A helical minibinder against the C-terminal domain of a bacterial transketolase

The starting design is an 81-residue minibinder that lays its third helix across a mostly helical face of the transketolase domain, with its second helix alongside.

Target sequence: MLRDGSDVTIIANGTLTHRAMKAAEILAADGIEARVLNMASVRPIDEEAIIAAAKETGAIVTCEEHTIFGGLGSAVAEVVTENAPVLMKRLGVPGIFPPTGSANFLLDEFGMSPEGIAMTATGLIKRKS

Starting binder sequence: SLEEELIKAIEYYENKGYSVTYIKNEIKETLREIREEGPSKAAKALLNIATRYLTRFIVKSEEEKEKIKKLTKKIIEELFN

Folding the sequences together gives this model.
């Protein structure tokens, strides 16, 4: 657990971990305390941490540099759906998008800037109450 | 209204092909929720963060950035005071 918080959980892997931490700083400026988890491995995934995060914060955003299909978001959704269902949003590359060019530009385009992650998390907080 | 001005400013960029439909819809829903259910910390945060995103990644003109920041600030002052 990279950051504790009770209002929402942000789960990231790889290079998105830095962006997730910056998103948590943006949220804190508005009085929102986000939990940040680094999931370095999808197989095996840390089911206990996911279940605890779901129960303790009530909303989960996942961020991954790959397609949302069959990745981090799907693995987390399977755990959450079966064990501690809460509102969830997956951020990642949509479908069959060719990721040529700057990786940072493409991540920003898909809403995975720190501001995009923070806004997604805030949207879930509004809906979970 | 100030809310209509903000949405029109975003729609201008949407019509030019910028990927802002998600942001526009989140702002519209947030404004509706504030009117129907009252202001909340999360609603204020969403308006502030959406404005930060728009002014950092979408709007290029410093004049238009200041316009959007002022609109958001006035909306927050009206809805949360």
């Amino acid at each position: 657990m990279l950051r504790d918080g009770s209002d929402v959980t942000i789960i990231a892997n790889g290079t998105l971990t830095h962006r997730a931490m910056k998103a948590a700083e943006i949220l804190a400026a508005d009085g929102i305390e986000a939990r940040v988890l680094n999931m370095a491995s999808v197989r095996p995934i840390d089911e206990e941490a996911i279940i605890a995060a779901a129960k303790e914060t009530g909303a989960i955003v996942t961020c991954e540099e790959h397609t949302i299909f069959g990745g981090l978001g799907s693995a987390v959704a399977e755990v959450v759906t079966e064990n501690a269902p809460v509102l969830m949003k997956r951020l990642g590359v949509p479908g069959i998008f060719p990721p040529t060019g700057s990786a940072n530009f493409l991540l920003d385009e898909f809403g995975m800037s720190p501001e995009g992650i923070a806004m997604t998390a805030t949207g879930l907080i509004k809906r979970k109450s | 209204s100030l809310e209509e001005e903000l949405i029109k400013a975003i729609e201008y960029y949407e019509n030019k092909g910028y990927s802002v439909t998600y942001i526009k819809n989140e702002i519209k829903e947030t404004l509706r929720e504030i009117r129907e259910e009252g202001p909340s910390k999360a609603a204020k945060a969403l308006l502030n963060i959406a404005t930060r995103y728009l002014t950092r990644f979408i709007v290029k003109s410093e004049e238009e950035k200041e316009k959007i920041k002022k609109l958001t600030k006035k909306i927050i002052e009206e809805l949360f005071n």

In the middle of the interface, binder Ile49 rests against target Ile26, Glu115, Ala118 and Met119, and binder Leu46 lies over target Thr122 and Lys126. On one flank, binder Lys41, Ala45 and Asn48 meet target Asp30 and Gly31. On the other, binder Arg52 and Arg56 form salt bridges with target Glu115. From helix 2, binder Glu26 and Glu33 pair with target Arg127 and Lys126, respectively.

The structures and binding effects described here, however plausible, are computed and have not been measured. Each variant is built on the baseline, the best design up to that point, and compared with it.

With A43H and K44R, computed binding goes up, and the variant becomes the baseline. In helix 3, Lys44 had no lasting partner, whereas Arg44 forms a salt bridge with target Asp30 and a hydrogen bond to its backbone. His43 leans on target Lys126, which alanine only grazed. A guanidinium group suits an exposed carboxylate, but either edit could account for the gain.

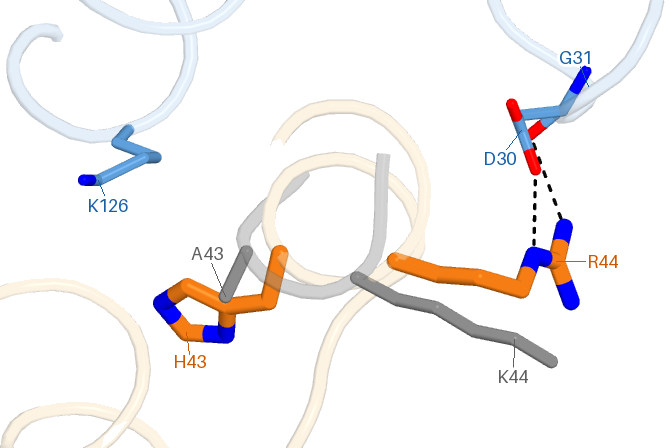
K44R and A43H beside target Asp30, Gly31 and Lys126, with old side chains in gray, new ones in orange and target residues in blue. Here and below, any dashes link polar atoms that lie close in one sampled model; the description keeps to bonds found in a majority of the models.

Y22V with I49R ranks far worse, and the complex cannot be modelled with confidence. Binder Tyr22 only brushed target Met119, while Ile49 occupied the largely nonpolar center. A long, charged arginine there is the likelier problem, though the edits are not separated.

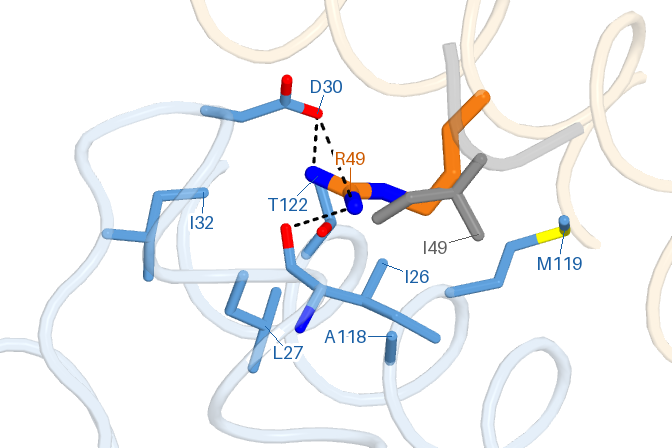
I49R near target Ile26, Ala118 and Met119.

The combination E33Y, I49Y and R52N also sends computed binding sharply down, with no reliable placement of the binder. It removes the groups that formed salt bridges to target Lys126 and Glu115 and puts a bulky ring in the center. Any of these could be responsible.

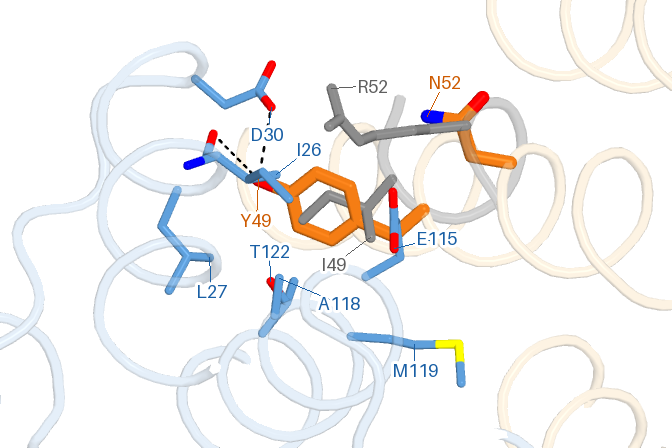
I49Y and R52N with target Ile26, Glu115, Ala118 and Met119.

L46Q ranks better and is carried forward. In the baseline, the leucine touched only target Thr122. Glutamine lies along target Met119, Thr122 and Lys126 and hydrogen-bonds to the latter two. An amide probably suits this spot because it can engage the hydroxyl and the amine while its methylenes still pack. Helix 2 adjusts as well: binder Tyr22 and Ile23 reach target Phe110, while Glu26 and Thr30 give up polar contacts with target Lys126.

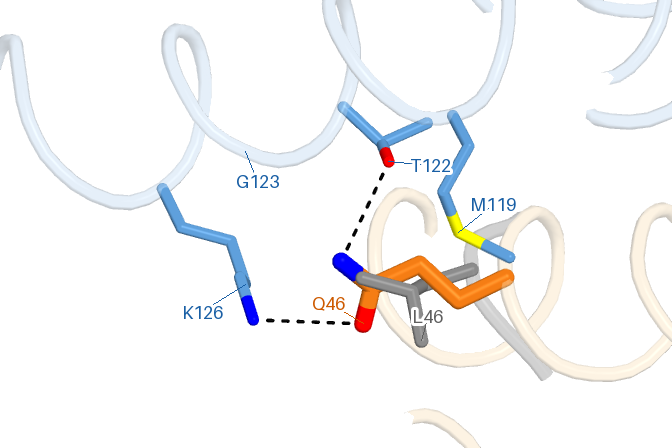
L46Q with target Met119, Thr122 and Lys126.

I49S brings computed binding a long way down. Serine keeps contact with target Ala118 and Met119 but falls short of Ile26 and Glu115, and helix 2 loses target Phe110. So small a side chain probably leaves the center underfilled.

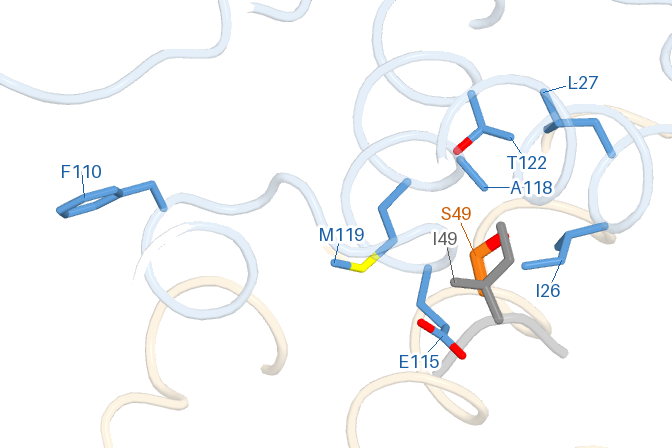
I49S among target Ile26, Glu115, Ala118 and Met119.

Together, K41F, A45L and N48Q rank far worse and yield no trustworthy complex. All three sit on the flank where binder Lys41 hydrogen-bonded to the backbone of target Gly31, Ala45 sat against target Asp30, and Asn48 hydrogen-bonded to that aspartate. Larger, mostly greasier side chains may crowd this polar edge.

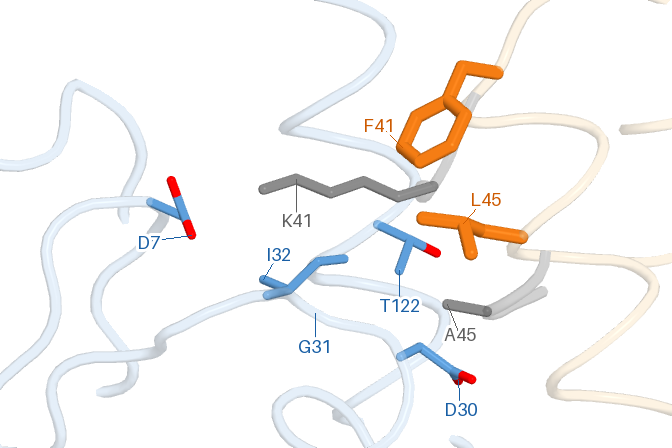
A45L and K41F near target Asp30, Gly31 and Ile32.

For S19K, I49N and Y53L, computed binding is about unchanged, so the baseline stays. Asn49 loses target Ile26 and Glu115, as serine did, but adds hydrogen bonds to target Thr122 and the backbone of Ala118. Leu53 keeps target Glu115 and trades Phe110 for Met119, while Lys19, in a binder loop, finds no regular partner. The center can evidently take a polar residue in this company, perhaps because the new hydrogen bonds offset the lost packing.

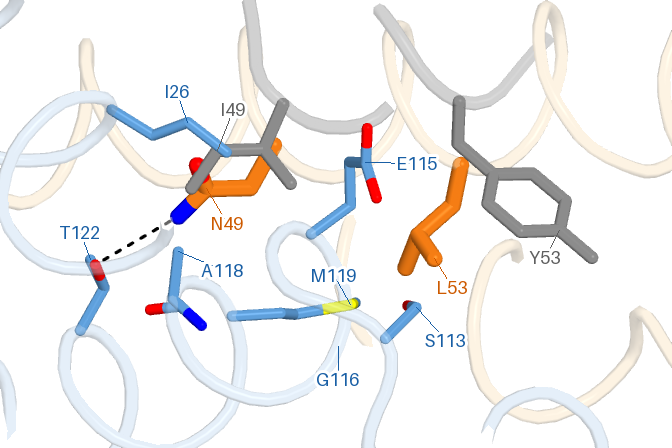
I49N and Y53L with target Glu115, Ala118, Met119 and Thr122.

A50L ranks level with the baseline and is not kept. The alanine scarcely reached target Met119, whereas leucine contacts both it and Phe110. Binder Ile23 loses Phe110 at the same time, so one nonpolar contact may simply replace another.

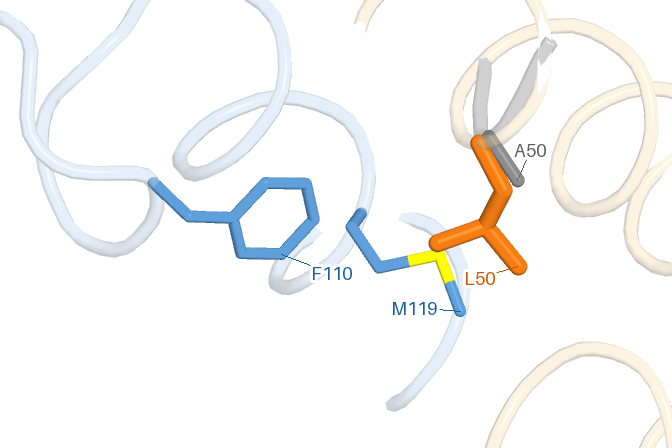
A50L beside target Phe110 and Met119.

E26S likewise leaves computed binding essentially where it was, and is set aside. By this stage binder Glu26 only skims target Met119, and serine makes no persistent contact, so there seems little to lose.

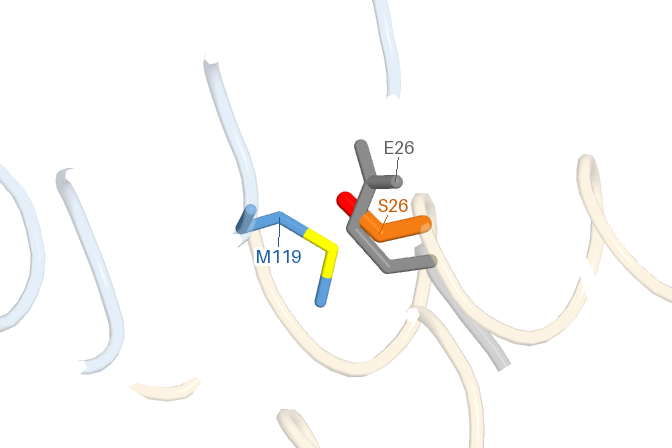
E26S near target Met119.

With S19H, K41S and A45N, the ranking is much worse and the binder's position becomes uncertain. Ser19 was marginal, just reaching target Glu109. Suspicion falls on the other two edits, which remove the lysine that held target Gly31 and Ile32 and enlarge the residue facing target Asp30.

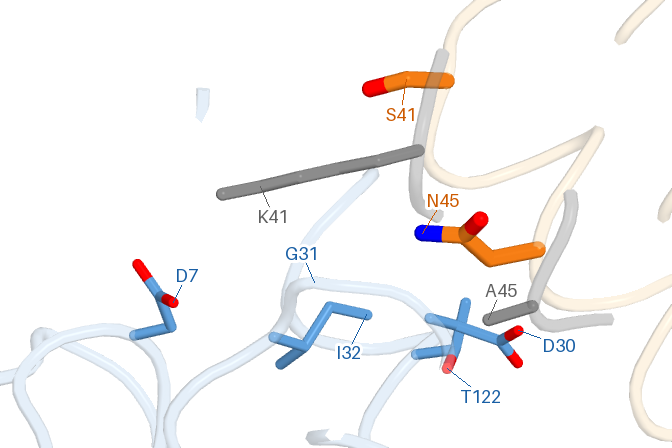
A45N and K41S near target Asp30, Gly31 and Ile32.

Computed binding goes down with N48Q and R52M. The longer Gln48 loses the hydrogen bond to target Asp30 and hardly meets it. Met52 covers target Ile26 and Glu115 as arginine did, but cannot form the salt bridge. Each edit gives up a polar interaction with a carboxylate, and their shares of the loss are unknown.

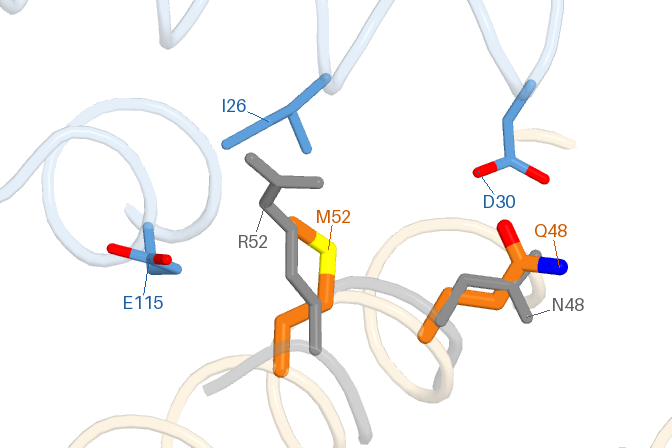
R52M and N48Q with target Ile26, Asp30 and Glu115.

A45E ranks far worse, and the binder settles in a different pose. Alanine fitted against target Asp30, whereas the glutamate ends up only glancing off target Lys126. Both bulk and repulsion from Asp30 could contribute. Since the variants carrying leucine or asparagine here also fared badly, limited room is a reasonable common explanation.

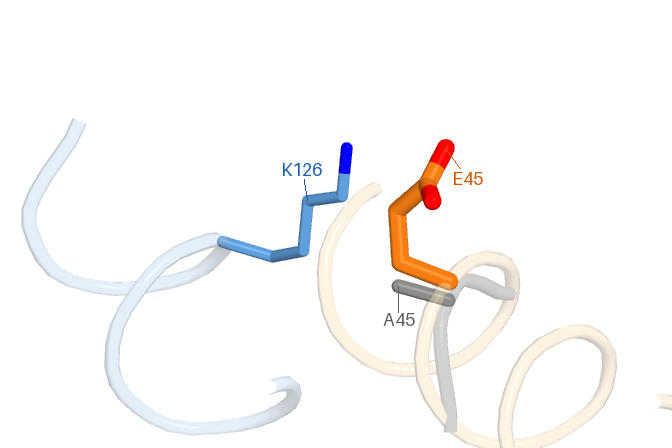
A45E with target Lys126, the old binder laid onto the new pose.

Y53N takes computed binding down. Tyrosine spanned target Phe110 and Glu115, but asparagine retains only Glu115, and binder Tyr22 and Ile23 also come off Phe110. Leucine was tolerated here alongside other edits, so the position probably favors a sizeable nonpolar surface without strictly needing a ring.

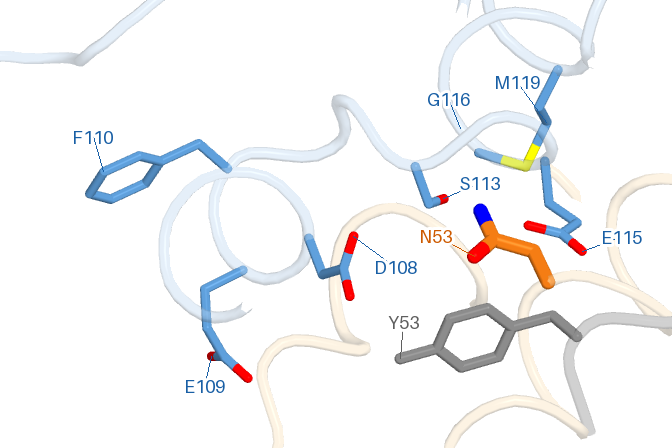
Y53N with target Phe110, Glu115 and Met119.

On its own, K41E ranks worse. The lysine hydrogen-bonded to the backbone of target Gly31 and lay against Gly31 and Ile32, while glutamate makes only faint contact there. It cannot donate that hydrogen bond, and its charge is probably unwelcome near target Asp30.

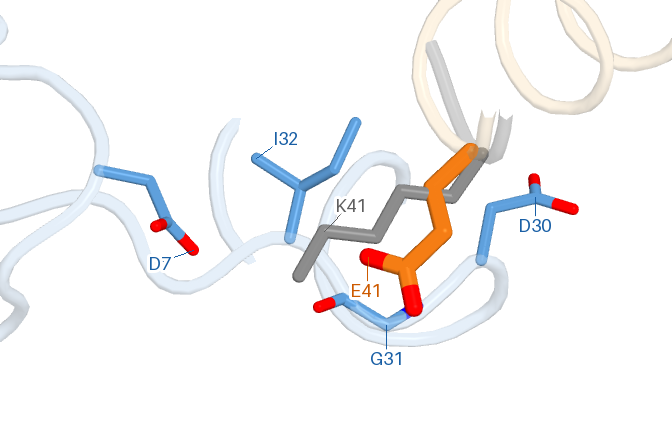
K41E near target Asp7, Asp30, Gly31 and Ile32.

Pairing A50E with R56N drives computed binding far down. Asn56 still hydrogen-bonds to target Glu115, but the salt bridge is gone. Glu50 stays at the margin of target Met119, bringing charge to a nonpolar neighborhood, and helix 2 loses target Phe110. Either edit could be the costly one.

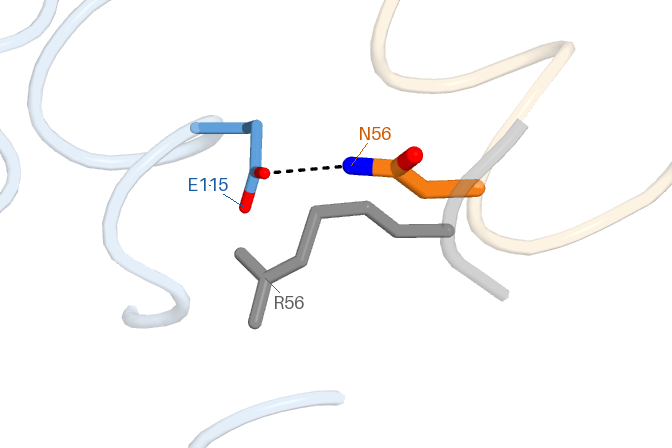
R56N with target Glu115.

A42E, Q46L and N48Y rank much worse, with no convincing model of the complex. Binder Ala42 sat against target Lys126, Gln46 hydrogen-bonded to target Thr122 and Lys126, and Asn48 to target Asp30. Leu46 was compatible with a defined pose earlier, so the added bulk at 42 or 48 is the likelier cause of the disruption.

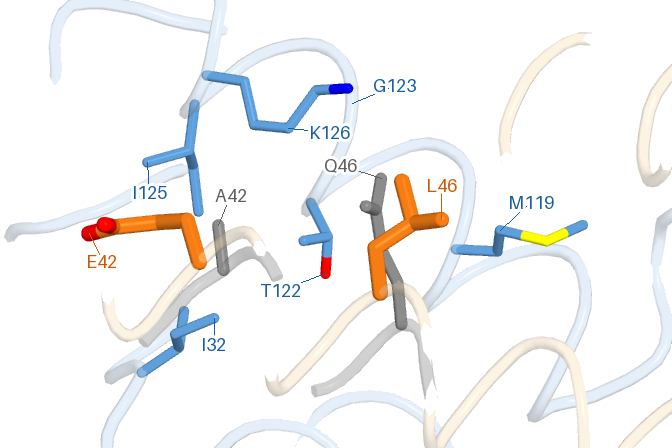
Q46L and A42E near target Thr122, Ile125 and Lys126.

With I23F, R52H and E78K, computed binding goes up, and this variant becomes the baseline. Where Ile23 touched target Phe110, Phe23 lies against target Glu115 and Met119, and binder Tyr22 and Glu26 also close on Met119. His52 loses target Ile26 and exchanges the Glu115 salt bridge for a hydrogen bond. Position 78, in helix 4, has no stable target contact before or after. Better coverage of the methionine is a plausible reason for the gain, but no edit is isolated.

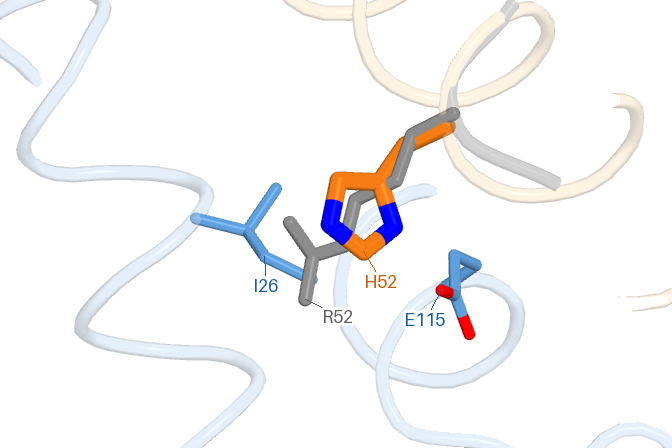
R52H with target Ile26 and Glu115.

That variant is the best of the run. It carries I23F, A43H, K44R, L46Q, R52H and E78K, ranks far better than the start, and has a confidently predicted interface.

Final binder sequence: SLEEELIKAIEYYENKGYSVTYFKNEIKETLREIREEGPSKAHRAQLNIATHYLTRFIVKSEEEKEKIKKLTKKIIEKLFN

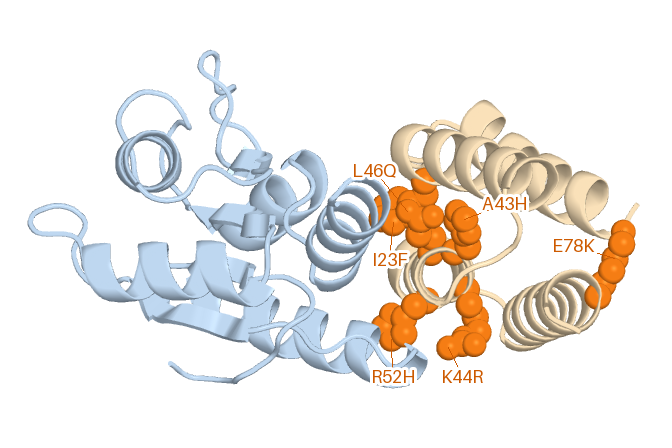
The whole final complex, with the target in pale blue, the binder in pale orange and side chains that differ from the start as orange spheres.

Against this target, the predictions favor a helix with a well-filled center and polar partners on either side. Binder position 49 suits isoleucine against target Ile26, Ala118 and Met119. Serine is too small, asparagine breaks even in combination, and variants with arginine or tyrosine fare badly. Position 46 prefers glutamine to leucine, the clearest single gain, with hydrogen bonds to target Thr122 and Lys126. Position 53 favors a substantial nonpolar side chain, and the best design covers target Met119 with aromatic residues at 22 and 23.

Around target Asp30 and Gly31, the models favor hydrogen-bond donors, with Lys41, Arg44 and Asn48 surrounding a small Ala45. Target Glu115 is best served by Arg56 and a donor such as histidine or arginine at 52. The predictions argue against acidic residues at 41 and 45, added bulk at 45, and stripping the carboxylates of their polar partners. Serine at 26 and leucine at 50 make little predicted difference.